# Changes to a nanobody designed against YhbY

The target was the ribosome assembly RNA-binding protein YhbY from a Myxococcales bacterium.

Target sequence: MARPAAKKKPLEPLTGRQRKHLRGLGHHVEPIVQIGHQGLTDAVAKAVDEALEHHELIKVKVGKNAPDPDRPAIADQLKDRLRCHVVQTMGRVITLYREASDEERRTITLPAVRPDEPEEEE

Starting nanobody, numbered sequentially along the chain: QVQLVESGGGLVQPGGSLRLSCAASGSKYGLFLMGWYRQAPGEQRESVASMTILRVPKYADSVKGRFTISRDNAKNTVALQMNSLKPEDTAVYYCHAEQYSDFKLNDYWGQGTQVTVSS

Predicted structure:
Amino acid sequence: MARPAAKKKPLEPLTGRQRKHLRGLGHHVEPIVQIGHQGLTDAVAKAVDEALEHHELIKVKVGKNAPDPDRPAIADQLKDRLRCHVVQTMGRVITLYREASDEERRTITLPAVRPDEPEEEE
Amino acid sequence: QVQLVESGGGLVQPGGSLRLSCAASGSKYGLFLMGWYRQAPGEQRESVASMTILRVPKYADSVKGRFTISRDNAKNTVALQMNSLKPEDTAVYYCHAEQYSDFKLNDYWGQGTQVTVSS
Repeated sequence: MARPAAKKKPLEPLTGRQRKHLRGLGHHVEPIVQIGHQGLTDAVAKAVDEALEHHELIKVKVGKNAPDPDRPAIADQLKDRLRCHVVQTMGRVITLYREASDEERRTITLPAVRPDEPEEEE
Repeated sequence: QVQLVESGGGLVQPGGSLRLSCAASGSKYGLFLMGWYRQAPGEQRESVASMTILRVPKYADSVKGRFTISRDNAKNTVALQMNSLKPEDTAVYYCHAEQYSDFKLNDYWGQGTQVTVSS
């Protein structure tokens, strides 16, 4: 069954309260997989995309033998390629969030945006 | 290797209550989903209740309002409080868990515990 055409609206930035909420939810979550020496391949990206759709909040670990030891570069690739939020980068662990496109799969409710709360960068 | 150990099954009269418990050991990574399935003789195994590591529950329609799932992430345990039990709840109940490893979702099952609801 074909996936619906992707909407072209901008990805809304997370607020500080929302980011803190997601960090709390994920505190004890272990990484689902490790990115190895071949880096962010198409197969890895597809697996991460499916996991985000299924669970919305996941962690990925960057292995010591990954091609780019600069973890922000891999985090940026994940954010851009998968249109997801990077909630946190701590050591070799990247916490990712994306609201599921299938409403039936949505399990996370973010805190409401307060009118005067500034948007935060990743 | 993840191993699941259930407890709390038994024989109970209709309208009674039981609490099932399941402890996971050997987990290298977080258990994204823990829950309960049941299977009556001659029937397919069916989902009863599940709870994600984010503590979001899901219930089969036949048990909503009567069963409550809970989870302790620090101990990797899940429990099922079963109230207002009916004869049709009679089944072997299996603890179930899902864990990602190497980009694959792996299922783990307990050995099962018998729940019998009979007058």

All structures and binding outcomes described here were computed predictions, not measurements.

Trial 1. G30Q and F32L, made together in the binder's CDR1 loop, came out far ahead of the start in the prediction. The starting design had no reliable placement on YhbY. Now Gln30 hydrogen-bonded to the backbone of target His28 and Glu30 and rested against Val29 and Glu30, while the binder's Leu32 lay against target Ile32 and His55. An amide suits exposed backbone and leucine suits a nonpolar patch, but neither change could be credited alone. This design became the incumbent, the running best on which further changes were made.

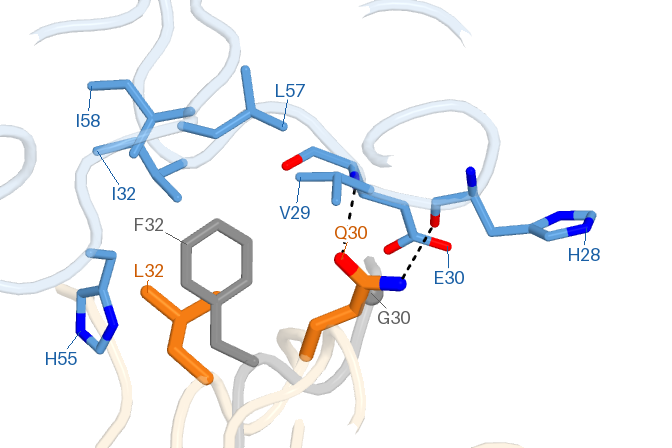
G30Q and F32L are shown with old side chains in gray, new ones in orange, and target residues including His28, Val29, Glu30, Ile32 and His55 in blue. The close-ups each come from a single predicted structure, whose polar contacts are dashed; the text follows the consensus of the predictions, so the two can differ.

Trial 2. Y100R, in CDR3, ranked far lower than the incumbent. Tyr100 had covered target Ile32, Ala47 and Ala51 and hydrogen-bonded to the backbone of those helix alanines. With arginine, the complex could no longer be modelled with confidence. A flexible, charged side chain was probably a poor substitute for a ring on this largely nonpolar surface. Tyr100 stayed.

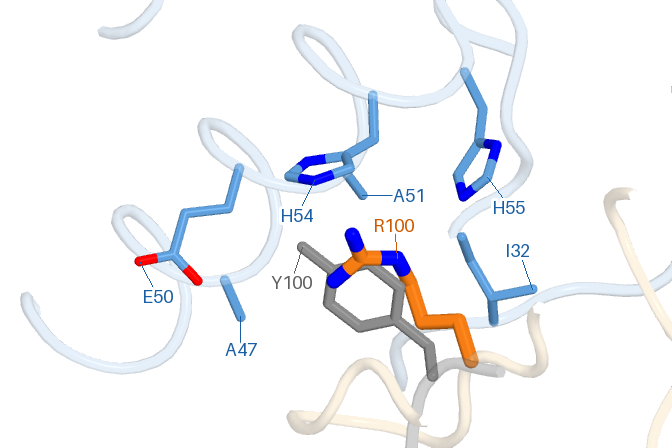
Y100R is shown with target Ile32, Ala47, Glu50 and Ala51.

Trial 3. The predicted effect of K58N, in CDR2, was strongly negative. Lys58 had donated hydrogen bonds to the backbone of target Glu104 and Arg106, and the asparagine variant had no dependable binding position. Asparagine can also donate hydrogen bonds, so the missing ingredient may have been lysine's reach or its charge. Lys58 was retained.

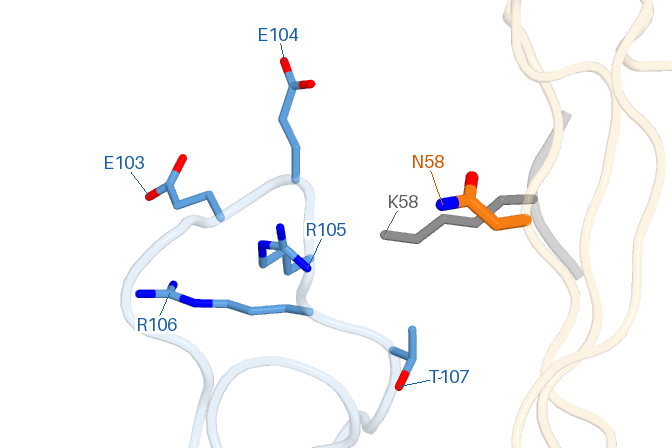
K58N appears beside the target stretch from Glu103 to Thr107.

Trial 4. Q30N, in CDR1, came out far behind in the prediction. Gln30 had reached the backbone of the target loop at His28 and Glu30, whereas Asn30 left the whole docking uncertain. Asparagine carries the same amide on a chain one carbon shorter, which suggested that the distance to that backbone mattered. The change was dropped.

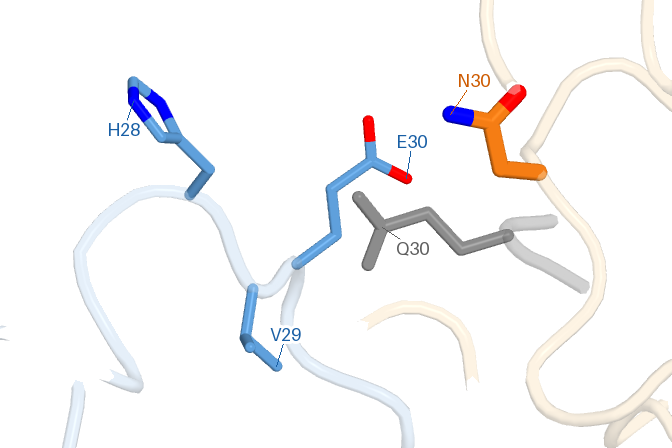
Q30N is drawn with target His28, Val29 and Glu30.

Trial 5. With L33Y in CDR1, the design ranked lower. Leu33 had only grazed target His55, and tyrosine made no consistent contact with the target. Elsewhere, the binder's Lys58 lost its hydrogen bond to the backbone of target Arg106. The larger ring may have shifted how the binder sat while adding nothing of its own. The incumbent kept Leu33.

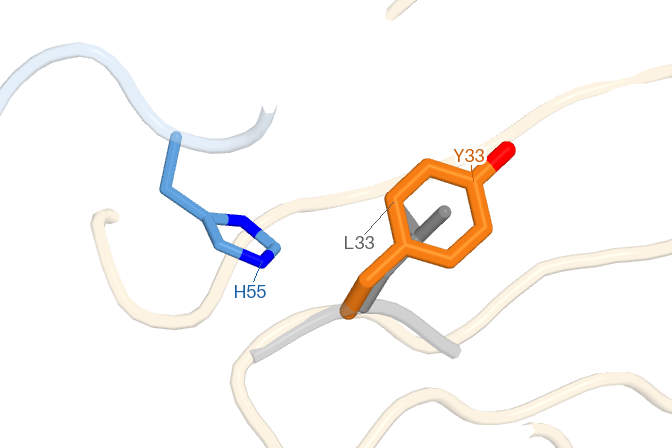
L33Y is shown with target His55.

Trial 6. L32S, in CDR1, had a large negative predicted effect. Leu32 had nestled against target Ile32 and His55, but with serine no convincing complex emerged. A small polar side chain presumably could not supply the nonpolar bulk needed to cover that patch, and leucine remained.

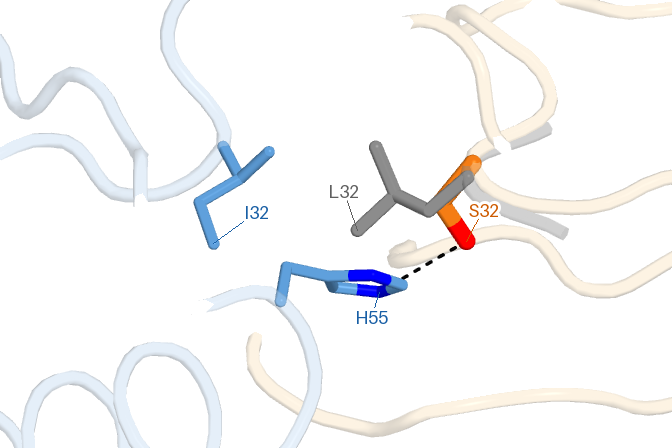
L32S is drawn beside target Ile32 and His55.

Trial 7. Q30F ranked far lower. In place of the CDR1 glutamine's hydrogen bonds to the backbone of target His28 and Glu30, there was no trustworthy arrangement to inspect. Phenylalanine is large, but its side chain lacks a polar group. Read alongside Q30N, this suggested that the position needed both length and a hydrogen-bonding tip. Gln30 stayed.

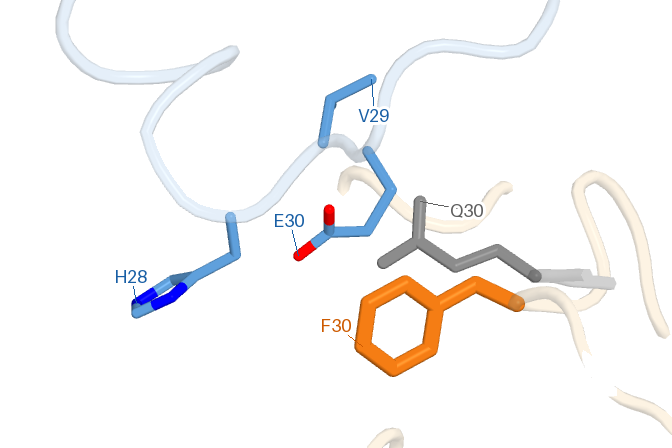
Q30F appears with target His28, Val29 and Glu30.

Trial 8. L32H came out behind the incumbent in the prediction. Histidine at this CDR1 position touched target Ile32 and His55 just as leucine had, so the contacts did not explain the result. Its greater polarity may have suited the patch less well, as with serine, though its bulk may have helped preserve the docking. Leu32 was kept.

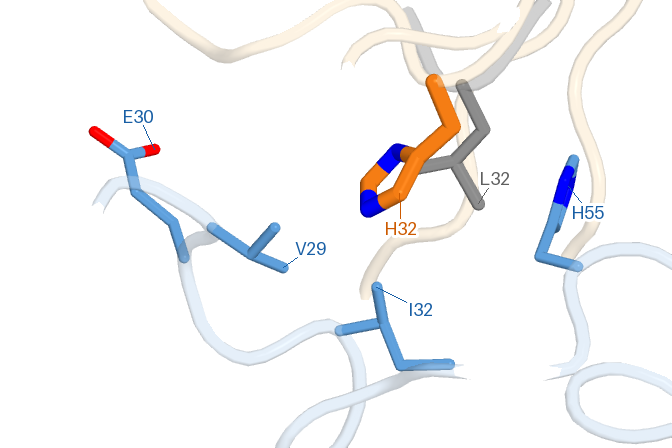
L32H is shown with target Val29, Glu30, Ile32 and His55.

Trial 9. For Y100S, in CDR3, the predicted effect was negative. Where tyrosine had spanned target Ile32, Ala47 and Ala51, serine merely brushed Ile32. The setback was smaller than with arginine, so leaving this surface uncovered seemed less costly than putting a long, charged side chain on it. The incumbent was unchanged.

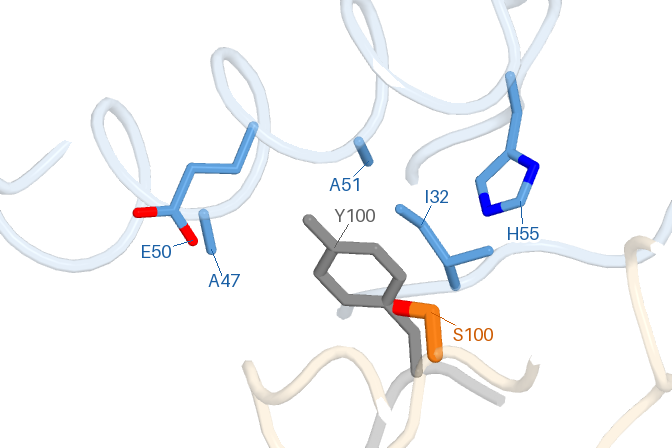
Y100S is drawn with target Ile32, Ala47 and Ala51.

Trial 10. V56L, in CDR2, ranked higher. Valine had contacted only target Thr107, while leucine also reached Leu25 and Ile108. The binder's Lys58 gained contact with target Thr107 as well. The extra carbon probably let the side chain extend onto a hydrophobic patch beyond valine's reach. Leu56 was carried forward in the new incumbent.

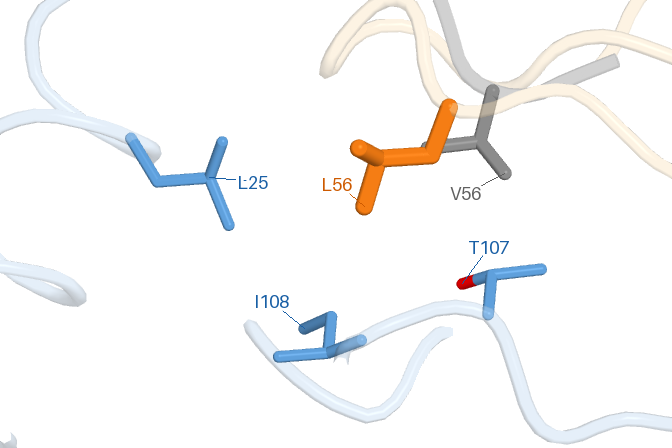
V56L appears with target Leu25, Thr107 and Ile108.

Trial 11. L105R, in CDR3, came out about level in the prediction. Leu105 had leaned on target His54 and His55. Arginine kept the His54 contact, gave up His55 and formed a salt bridge with target Glu50. The new charge pair may simply have offset the lost packing, since surface salt bridges compete with water and often add little. The incumbent kept Leu105.

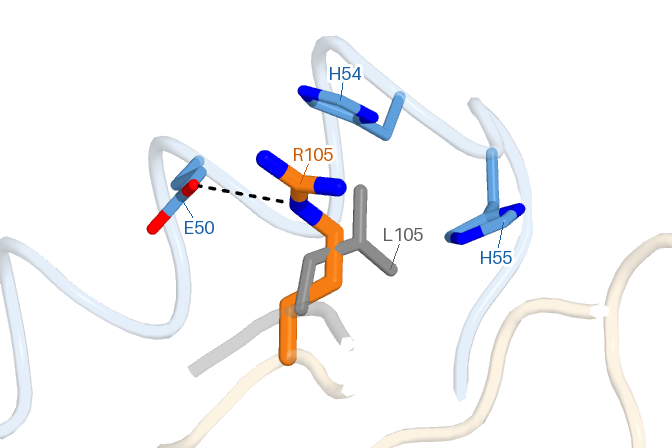
L105R is shown with target Glu50, His54 and His55.

Trial 12. T52N in CDR2, combined with Y100W and L105R in CDR3, had a positive predicted effect. Asn52 hydrogen-bonded to target Thr107, which threonine had only rested against. Trp100 kept tyrosine's contacts with target Ile32 and Ala51 and added Glu50 and His55, exchanging the backbone hydrogen bonds for a bond to His55. Arg105 again paired with target Glu50. Because L105R alone had been neutral, the gain plausibly involved the broader tryptophan ring, the new amide or their interplay with arginine, but the trial could not separate them. All three changes entered the incumbent.

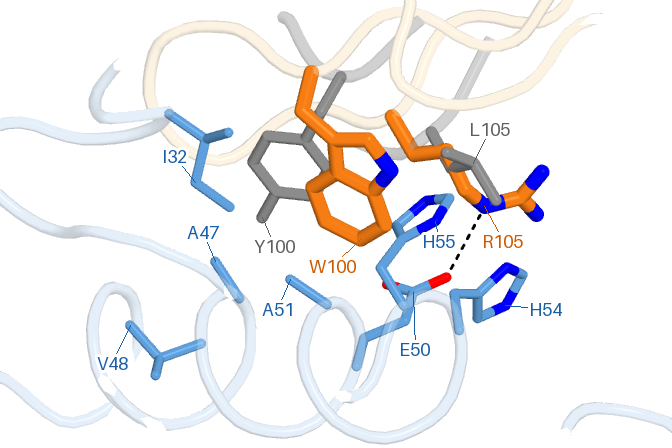
Y100W and L105R are drawn with target Ile32, Ala47, Glu50, Ala51, His54 and His55.

Trial 13. N52T and L54I, both in CDR2, together ranked far lower. Back at threonine, position 52 lost its hydrogen bond to target Thr107 and scarcely reached that residue. Leu54 had fitted against target Leu25, Leu57 and Ile108, and isoleucine missed Leu57. A new hydrogen bond from binder Glu98 to target His54 did not compensate. Isoleucine branches closer to the backbone and may have fitted the patch poorly, but neither change could be blamed alone. Both were discarded.

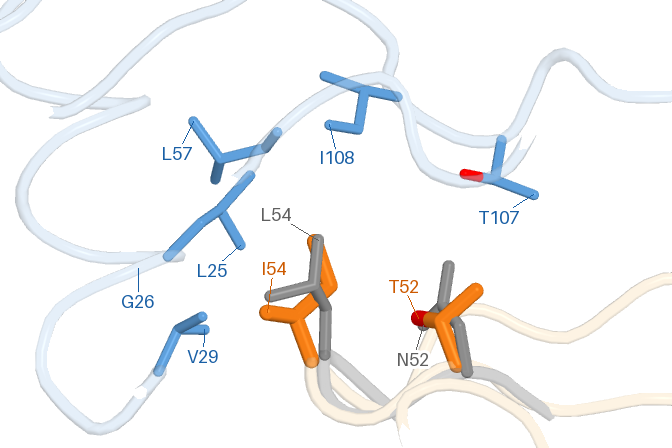
N52T and L54I appear with target Leu25, Leu57, Thr107 and Ile108.

Trial 14. F103N, in CDR3, came out ahead in the prediction. Phenylalanine had lain across target Val33, Val44 and Ala47. Asparagine retained only Val33 among these but hydrogen-bonded to the backbone of target Gln34. The binder's Trp100 also gained contact with target Val33, and its Lys58 bonded to the backbone of target Glu103, although its Glu98 lost a bond to target His55. A small amide able to pair with the target strand may have let the whole binder settle differently. Asn103 joined the incumbent.

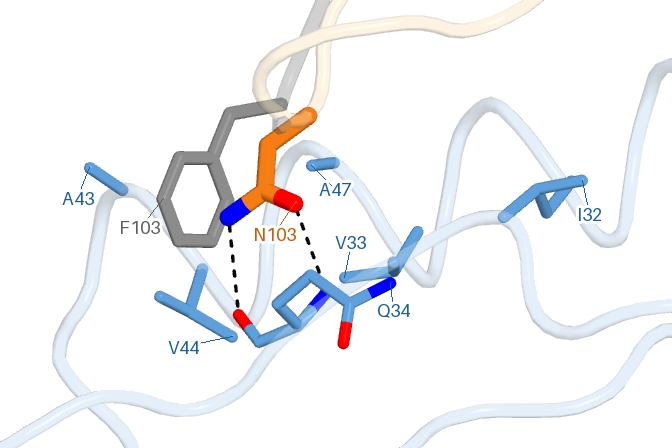
F103N is shown with target Val33, Gln34, Val44 and Ala47.

Trial 15. The predicted effect of R105E, in CDR3, was strongly negative. Glutamate kept a hydrogen bond to target His54 but lost arginine's packing there and its salt bridge with Glu50. The binder's Trp100 lost its contact with target Ala47 and its bond to His55, and binder Lys58 no longer bonded to target Glu103. Since uncharged leucine had earlier matched arginine, repulsion from Glu50 was a likelier cause than the missing salt bridge alone. Arg105 stayed.

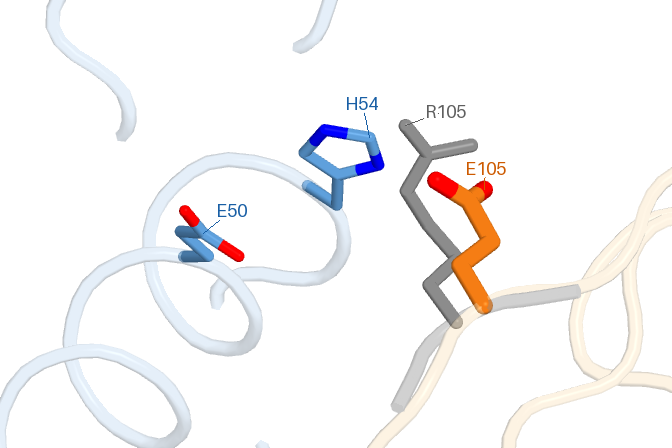
R105E is drawn beside target Glu50 and His54.

Trial 16. L54M, in CDR2, ranked about the same as the incumbent. Methionine covered target Leu25, Leu57 and Ile108 as leucine had, and the binder's Leu56 recovered a contact with target Leu25 that had lapsed in the incumbent. The patch appeared to accept either hydrophobic side chain, perhaps because both could reach across it. Leu54 was retained.

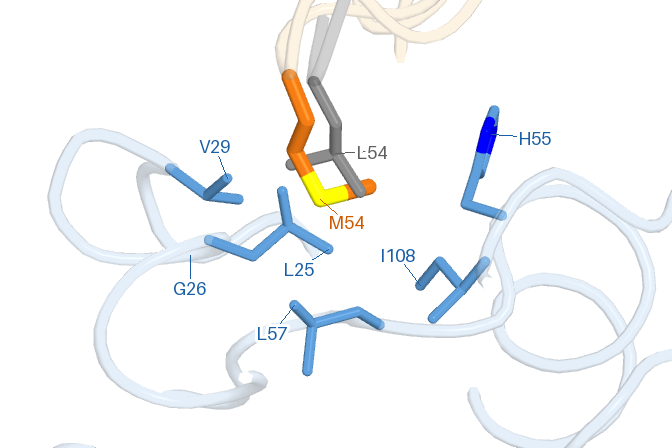
L54M appears with target Leu25, Leu57 and Ile108.

The best design overall was the incumbent from trial 14, carrying G30Q, F32L, T52N, V56L, Y100W, F103N and L105R. It ranked far higher than the start, and its interface was predicted with confidence.

Final sequence: QVQLVESGGGLVQPGGSLRLSCAASGSKYQLLLMGWYRQAPGEQRESVASMNILRLPKYADSVKGRFTISRDNAKNTVALQMNSLKPEDTAVYYCHAEQWSDNKRNDYWGQGTQVTVSS

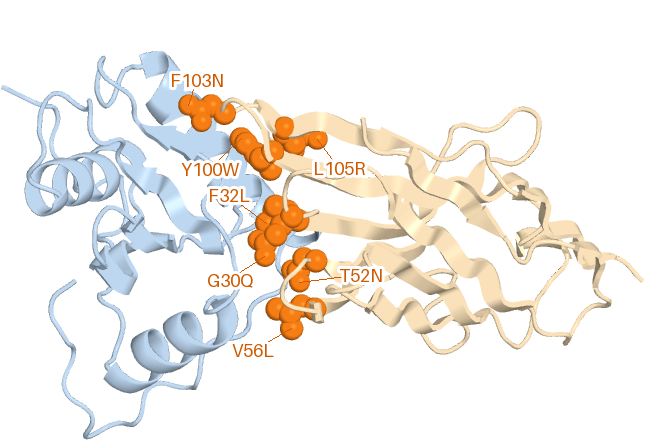
The final complex is shown with the target in pale blue, the binder in pale orange and the side chains that differ from the start as orange spheres.

In CDR1, the predictions favored glutamine at binder position 30, long and polar enough to bond to the backbone of target His28 and Glu30, and nonpolar leucine at 32 against target Ile32 and His55. In CDR2, they favored leucine or methionine at 54 and leucine at 56 for the hydrophobic surface around target Ile108, with lysine at 58 reaching the backbone of target Glu103 and Arg106. Binder Asn52 supplied a hydrogen bond to target Thr107, though it was never tested alone.

In CDR3, the predictions favored a large aromatic residue at 100 over target Ile32 and the adjacent helix, a small amide at 103 beside the backbone of target Gln34, and arginine or leucine at 105 near target His54. They weighed against shortening Gln30 or Lys58, phenylalanine at 30, serine or histidine at 32, tyrosine at 33, the pairing of Thr52 with Ile54, arginine or serine at 100, and a negative charge at 105 facing target Glu50.